The target was a DNA-deoxyinosine glycosylase from a Bacillota bacterium, an enzyme of a class that removes deaminated bases from DNA.

Target sequence: MNAQENAPVRCEHTLPPIYDENSKVLILGSFPSPRSRKEGMYYAHPQNRFWKALAAALGEKEPVSAQQRREFALKKGIALYDVAESCDIKGAADSTLKNVRPADLSVFKACKIRKVFVTGKTAAKLYKKFFGEGAVTLPSPSPANCAVPLQKLVESYREIAEYLDV

Starting binder, 68 residues: MKLEDYLQFIPEKSQKDLKEEFENMSDEEFEELAKKYEEVIKNGTPENKKETMGIVAVFLQVKEKRQQ

Folding the sequences together gives this model.
């Protein structure tokens, strides 16, 4: 058997967390997609609906460039990271995640985080396993979750605004 | 319009990224997604129909390959 061709590859989280001392909400995915790692920004896949849904939920214009997205998140008090710092994974397939090293979330102790949200079922499962209860699960913004209408995604993401300063 | 015609609404680079994602899914995750996409095909979606059906079309190309 040639296990190497079928084995997940060990991958490291290459994106720095986005946050500052004013961050009020932390949003965690499971592990960044290959496109996000390549482009150096969370939720970078062109078909990913995170930024569109978040901006609509907050009544804002959708940020497009990586710099606009960073500035948008920081200005709105939103911190971004993922639950897994490293793992064995095949591509972007969350169901293949093994040997997960949980992210060091203590960096966010410098912020007054009011609520943690997780994007999708895998992030929710991993969060509960490593960090316990307390995160709110949002529908995944991944292109694979396109069966969920955009309006329903936006409605779910509006809960984020409840924890931000108006 | 046939399902494969919707591929024209997904840029080629995005089709490649989507194919890689679907090809690398576990059998369990892939089958769960197939059930959701069957519902979309049967019932339709009024929002972003072209883009959604394009993503489904890419998925079906991968499904056919994985069954071989």
């Amino acid at each position: 058997m040639n296990a190497q061709e079928n084995a997940p590859v060990r991958c490291e989280h290459t994106l720095p967390p986005i946050y500052d001392e004013n961050s009020k909400v932390l949003i965690l995915g499971s592990f960044p997609s290959p496109r996000s790692r390549k482009e150096g920004m969370y939720y970078a896949h062109p078909q990913n609906r995170f930024w569109k849904a978040l901006a609509a939920a907050l009544g804002e214009k959708e940020p497009v460039s990586a710099q606009q997205r960073r500035e948008f998140a920081l200005k709105k008090g939103i911190a971004l990271y993922d639950v897994a710092e490293s793992c064995d994974i095949k591509g972007a397939a969350d169901s293949t995640l093994k040997n997960v090293r949980p992210a060091d979330l203590s960096v966010f102790k410098a912020c007054k985080i009011r609520k943690v949200f997780v994007t999708g079922k895998t992030a929710a499962k991993l969060y509960k396993k490593f960090f316990g209860e307390g995160a709110v699960t949002l529908p995944s913004p991944s292109p694979a979750n396109c069966a969920v209408p955009l309006q329903k995604l936006v409605e779910s993401y509006r809960e984020i605004a409840e924890y931000l300063d108006v | 319009m046939k399902l494969e015609d919707y591929l024209q609404f997904i840029p080629e680079k995005s089709q490649k990224d989507l194919k890689e994602e679907f090809e690398n899914m576990s059998d369990e995750e892939f089958e769960e997604l197939a059930k959701k996409y069957e519902e979309v095909i049967k019932n339709g979606t009024p929002e972003n129909k072209k883009e959604t059906m394009g993503i489904v079309a890419v998925f079906l190309q991968v499904k056919e390959k994985r069954q071989q």

The site consisted mostly of target loops, including His45 to Gln47, Gly91 to Ala93 and Ser142 to Ala147, flanked by Arg35, Lys90, Ser95 and Thr96. The helical starting binder formed a salt bridge from its Asp17 to target Arg35, while its Leu18, Leu33, Tyr37, Val40, Thr52 and Ile55 covered target Pro143 to Ala147. All structures and changes in binding were computed, and none was confirmed by measurement. Each trial altered the binder and was compared with the reference, the best design up to that point.

## Trial 1: positions 47 and 51

Our calculations indicated that changing glutamate 47 to tyrosine and glutamate 51 to arginine strongly disfavored complex formation. Binder Glu47, in a loop, had hydrogen-bonded to the target backbone at Leu150 and Gln151, and Glu51, in helix 4, had rested against target Gln47. The variant could not be placed reliably, so neither new side chain could be assessed.

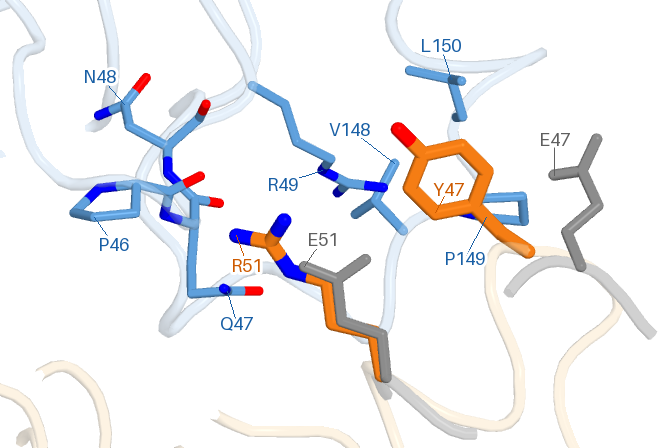
Glutamate 47 to tyrosine and glutamate 51 to arginine, laid onto the earlier pose near target Gln47 and Leu150, with old side chains gray, new ones orange and target residues blue. Each close-up shows one of several predicted models, with close polar atoms joined by dashes; the text goes by what most predictions agree on, which may be fewer bonds.

## Trial 2: positions 24 and 36

When asparagine 24 was changed to phenylalanine and lysine 36 to tyrosine, predicted binding went down. Asn24, in helix 2, had lain against target Lys90, while Lys36, in helix 3, had no stable partner. With the variant's position uncertain, the contacts offered no explanation.

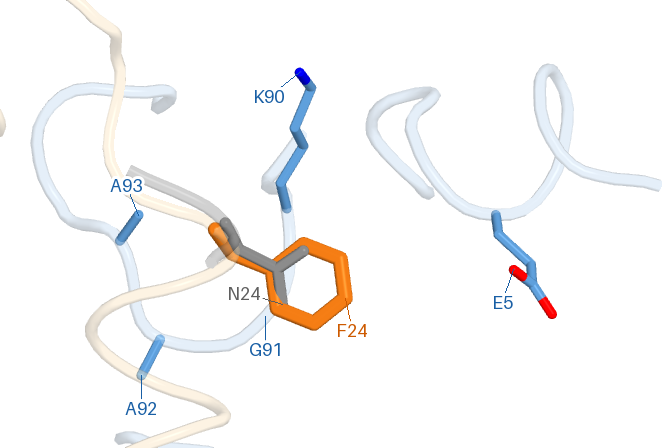
Asparagine 24 to phenylalanine, with target Lys90 to Ala93.

## Trial 3: positions 14 and 54

The variant changing serine 14 to aspartate and glycine 54 to alanine was predicted to bind far better, and became the reference. Ser14, in helix 2, had only grazed target His45 to Gln47. Asp14 formed a salt bridge with Arg35, made a backbone hydrogen bond to His45 and packed against Pro46. A second carboxylate beside the positive arginine was a plausible cause, although Ala54, which made no steady target contact, may have stabilized helix 4.

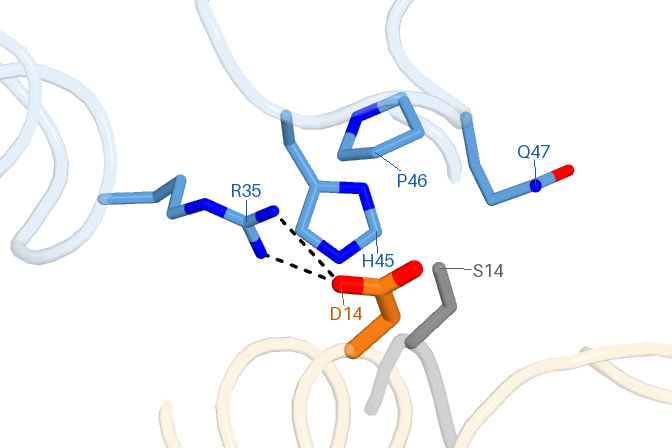
Serine 14 to aspartate, with target Arg35, His45, Pro46 and Gln47.

## Trial 4: positions 4 and 38

Calculations indicated that changing glutamate 4 to lysine and glutamate 38 to alanine was roughly neutral. Neither position, in helices 1 and 3 respectively, engaged the target before or afterward. Binder Thr52 lost its contact with target Cys146, and the reference was retained.

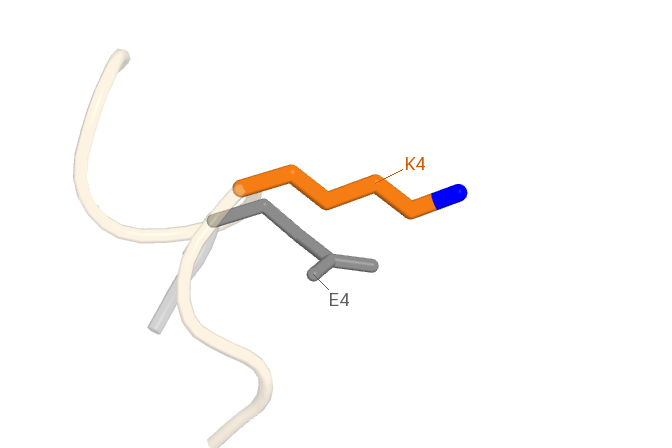
Glutamate 4 to lysine, with no target residue close enough to be drawn.

## Trial 5: positions 10 and 22

With isoleucine 10 changed to methionine and phenylalanine 22 to glutamate, predicted binding fell sharply. Ile10, in a loop, had leaned on target Gln47, and Phe22, in helix 2, on Ala144. No dependable complex emerged, but a carboxylate would presumably suit the alanine's methyl group less well than an aromatic ring.

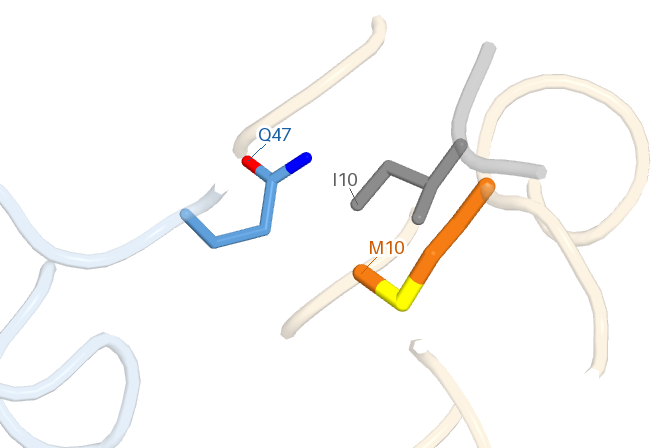
Isoleucine 10 to methionine, with target Gln47.

## Trial 6: positions 23 and 51

The variant changing glutamate 23 to valine and glutamate 51 to glutamine was expected to bind worse. Glu23, in helix 2, had touched target Ala92, a contact the shorter valine lost. Gln51 turned a marginal contact with target Gln47 into a hydrogen bond, which did not secure an overall gain.

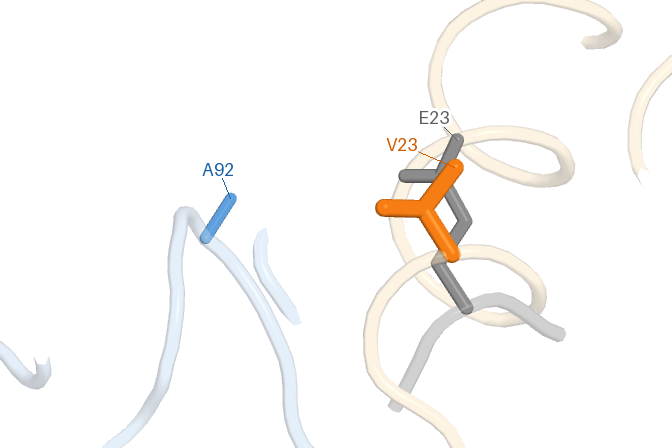
Glutamate 23 to valine, with target Ala92.

## Trial 7: positions 20 and 51

Our calculations indicated that changing glutamate 20 to leucine and glutamate 51 to glutamine disfavored complex formation. Position 20, in helix 2, merely brushed target Pro34 in both forms. Gln51 packed against target Gln47, and binder Asn24 gained packing and a backbone hydrogen bond with Thr96, so the contacts did not explain the decline. Every variant lacking Glu51 had fared worse, hinting that its charge mattered, though it was never replaced alone.

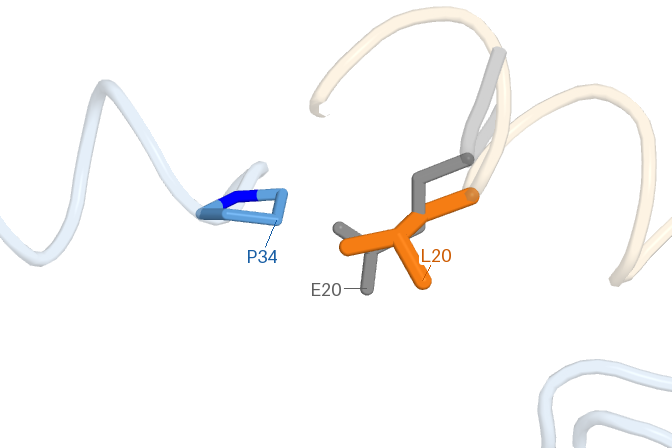
Glutamate 20 to leucine, with target Pro34.

## Trial 8: positions 17 and 26

When aspartate 17 was changed to glutamate and serine 26 to proline, predicted binding stayed about level, and neither was kept. The longer Glu17, in helix 2, preserved the Arg35 salt bridge and His45 contact, adding packing against the former and a hydrogen bond to the latter. However, binder Asp14 lost its backbone hydrogen bond to His45. In the following loop, Pro26 exchanged serine's backbone hydrogen bond to target Ser95 for packing against Thr96. Gains and losses may have cancelled.

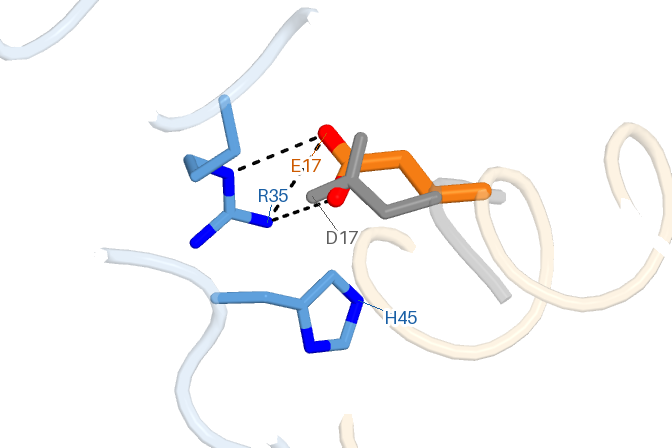
Aspartate 17 to glutamate, with target Arg35 and His45.

## Trial 9: positions 11 and 17

The variant changing proline 11 to alanine and aspartate 17 to glutamate was predicted to bind better, and became the reference. Glu17 again retained the salt bridge and packed against both Arg35 and His45, this time without the loss at Asp14. Binder Tyr37 gained contact with target Ala147, and Ile55 with target Gln47. Loop position 11 had no steady contact in either form, but removing its proline may have let the binder settle differently.

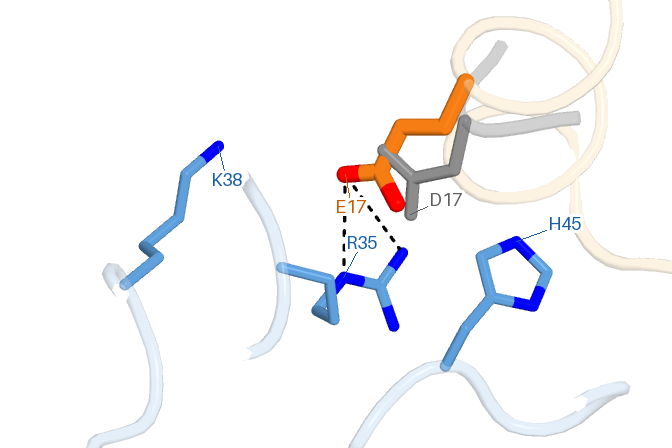
Aspartate 17 to glutamate, with target Arg35, Lys38 and His45.

## Trial 10: positions 21 and 26

Calculations indicated that changing glutamate 21 to methionine and serine 26 to proline favored complex formation, and both were carried forward. In helix 2, Glu21 had contacted only target Ala92, whereas Met21 reached Ala144 as well. A flexible nonpolar chain probably suited the space between two alanines better than a charged one. Pro26 again met Thr96, replacing a faint contact with Ser95, and may have shared the credit.

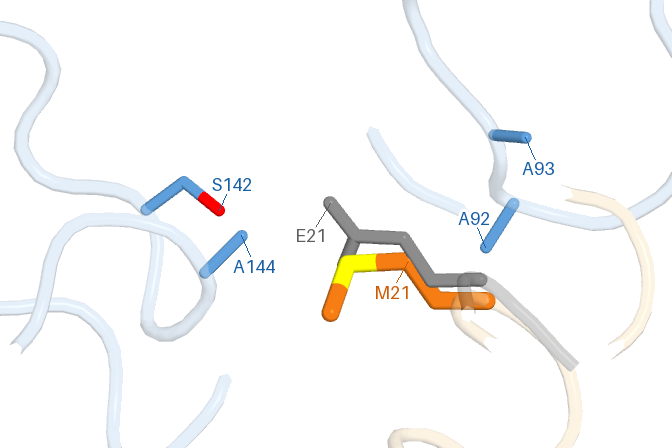
Glutamate 21 to methionine, with target Ala92, Ala93, Ser142 and Ala144.

## Trial 11: positions 21 and 52

With methionine 21 returned to glutamate and threonine 52 changed to isoleucine, predicted binding went down. Glu21 kept target Ala92 but lost Ala144, while Ile52, in helix 4, contacted Cys146 as threonine had. This supported a role for methionine, without excluding a cost from isoleucine.

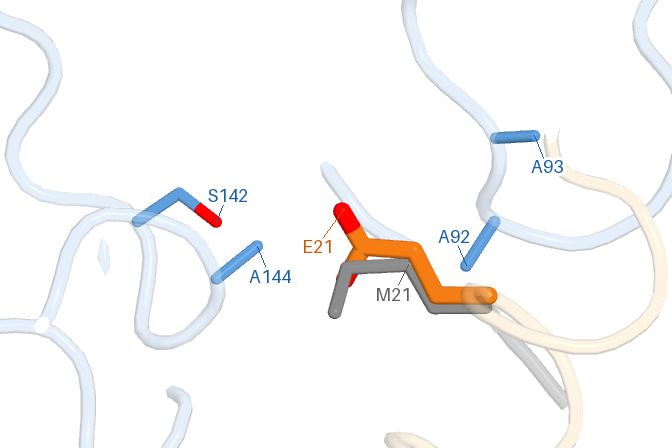
Methionine 21 to glutamate, with target Ala92, Ala93, Ser142 and Ala144.

## Trial 12: positions 9 and 14

The variant changing phenylalanine 9 to tryptophan and aspartate 14 to asparagine was expected to bind far worse. Position 9, in helix 1, remained without a stable target contact. Asn14 still touched Pro46, but offered Arg35 only a hydrogen bond and lost the backbone bond to His45. Binder Ile10 parted from target Gln47 and Leu18 from His45, while binder Lys13 approached the similarly charged target Lys38. Since asparagine resembles aspartate in shape, the missing charge was the likeliest cause, although tryptophan may have contributed.

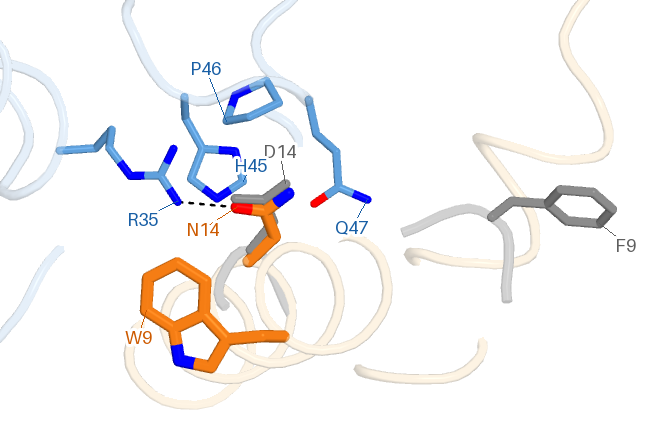
Aspartate 14 to asparagine and phenylalanine 9 to tryptophan, with target Arg35, His45, Pro46 and Gln47.

## Trial 13: positions 18 and 48

Our calculations indicated that changing leucine 18 to arginine and asparagine 48 to glutamate strongly disfavored complex formation. Leu18, in helix 2, had nestled against target His45 and Pro143, whereas loop residue Asn48 had scarcely reached Leu150. The variant's placement was unreliable, but a charge against those two rings was plausibly costly.

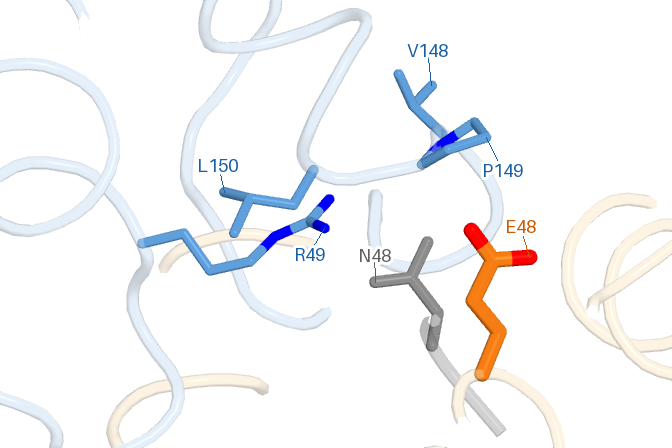
Asparagine 48 to glutamate, laid onto the earlier pose near target Arg49, Pro149 and Leu150.

## Trial 14: positions 17 and 48

When glutamate 17 was changed to arginine and asparagine 48 to leucine, predicted binding dropped steeply. No trustworthy arrangement was found, though arginine would be expected to repel target Arg35, which Glu17 had attracted. Losing Asn48, as in the preceding trial, could also have mattered despite its slight contact.

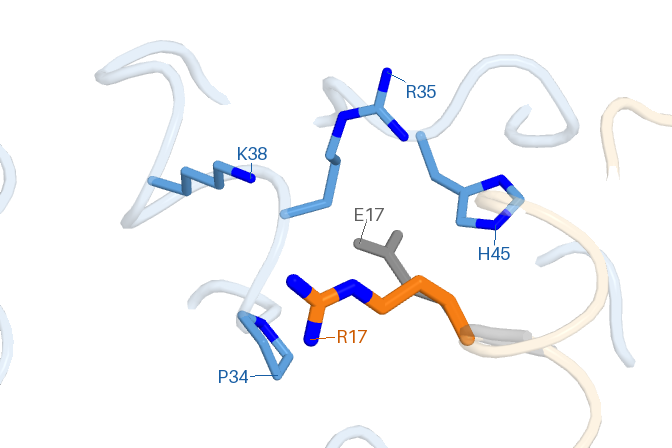
Glutamate 17 to arginine, with target Pro34, Arg35, Lys38 and His45.

## Trial 15: positions 18 and 33

The variant changing leucine 18 to aspartate and leucine 33 to glutamate was predicted to bind far worse. Leu18 had covered target His45 and Pro143, and Leu33, in helix 3, had covered Ala144. The new contacts were uncertain, but poor results with either charge at position 18 suggested a need for nonpolar packing there.

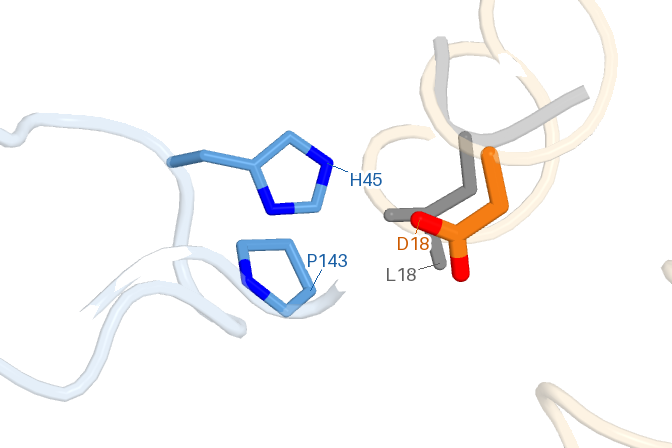
Leucine 18 to aspartate, laid onto the earlier pose near target His45 and Pro143.

## Trial 16: positions 33 and 55

Calculations indicated that changing leucine 33 to valine and isoleucine 55 to histidine strongly disfavored complex formation. Ile55, in helix 4, had spanned target Gln47, Pro143 and Cys146. No reliable complex was obtained; valine may have fallen short of Ala144, or the polar histidine ring may have fitted poorly.

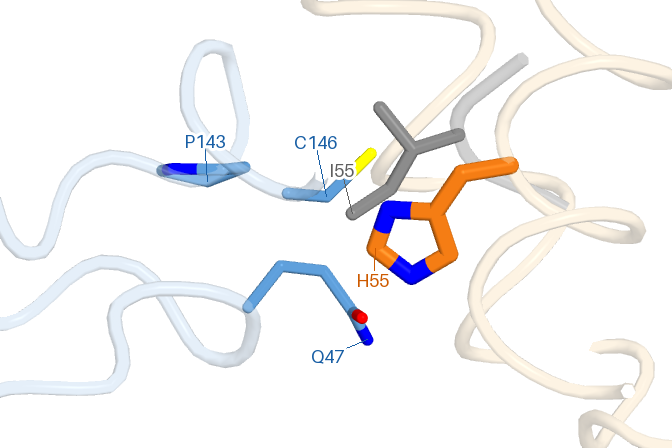
Isoleucine 55 to histidine, with target Gln47, Pro143 and Cys146.

## The resulting design

The best design came from trial 10 and carried Ala11, Asp14, Glu17, Met21, Pro26 and Ala54. It was predicted to bind far better than the starting binder, with a confidently modelled interface.

Final sequence: MKLEDYLQFIAEKDQKELKEMFENMPDEEFEELAKKYEEVIKNGTPENKKETMAIVAVFLQVKEKRQQ

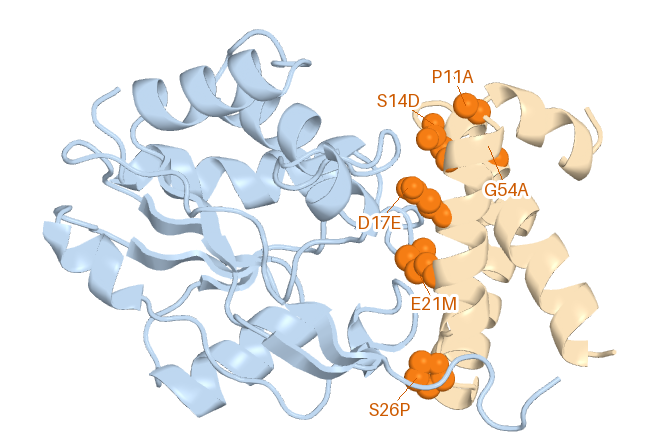
The final complex, with the target pale blue, the binder pale orange and side chains that differ from the start as orange spheres.

Because substitutions came in pairs, individual preferences remained inferences. The predictions favored acidic side chains at binder positions 14 and 17, both pairing with target Arg35. They also favored nonpolar coverage of the loop around target Pro143, Ala144 and Cys146 by binder Leu18, Phe22, Leu33 and Ile55, with Met21 bridging to Ala92. Binder Tyr37 added a hydrogen bond to the Ala144 backbone, though it was never varied.

The predictions argued against neutralizing or reversing the charges facing Arg35, placing charged or polar groups in the nonpolar patch, shortening Leu33 and, more tentatively, replacing binder Glu51 or Asn48.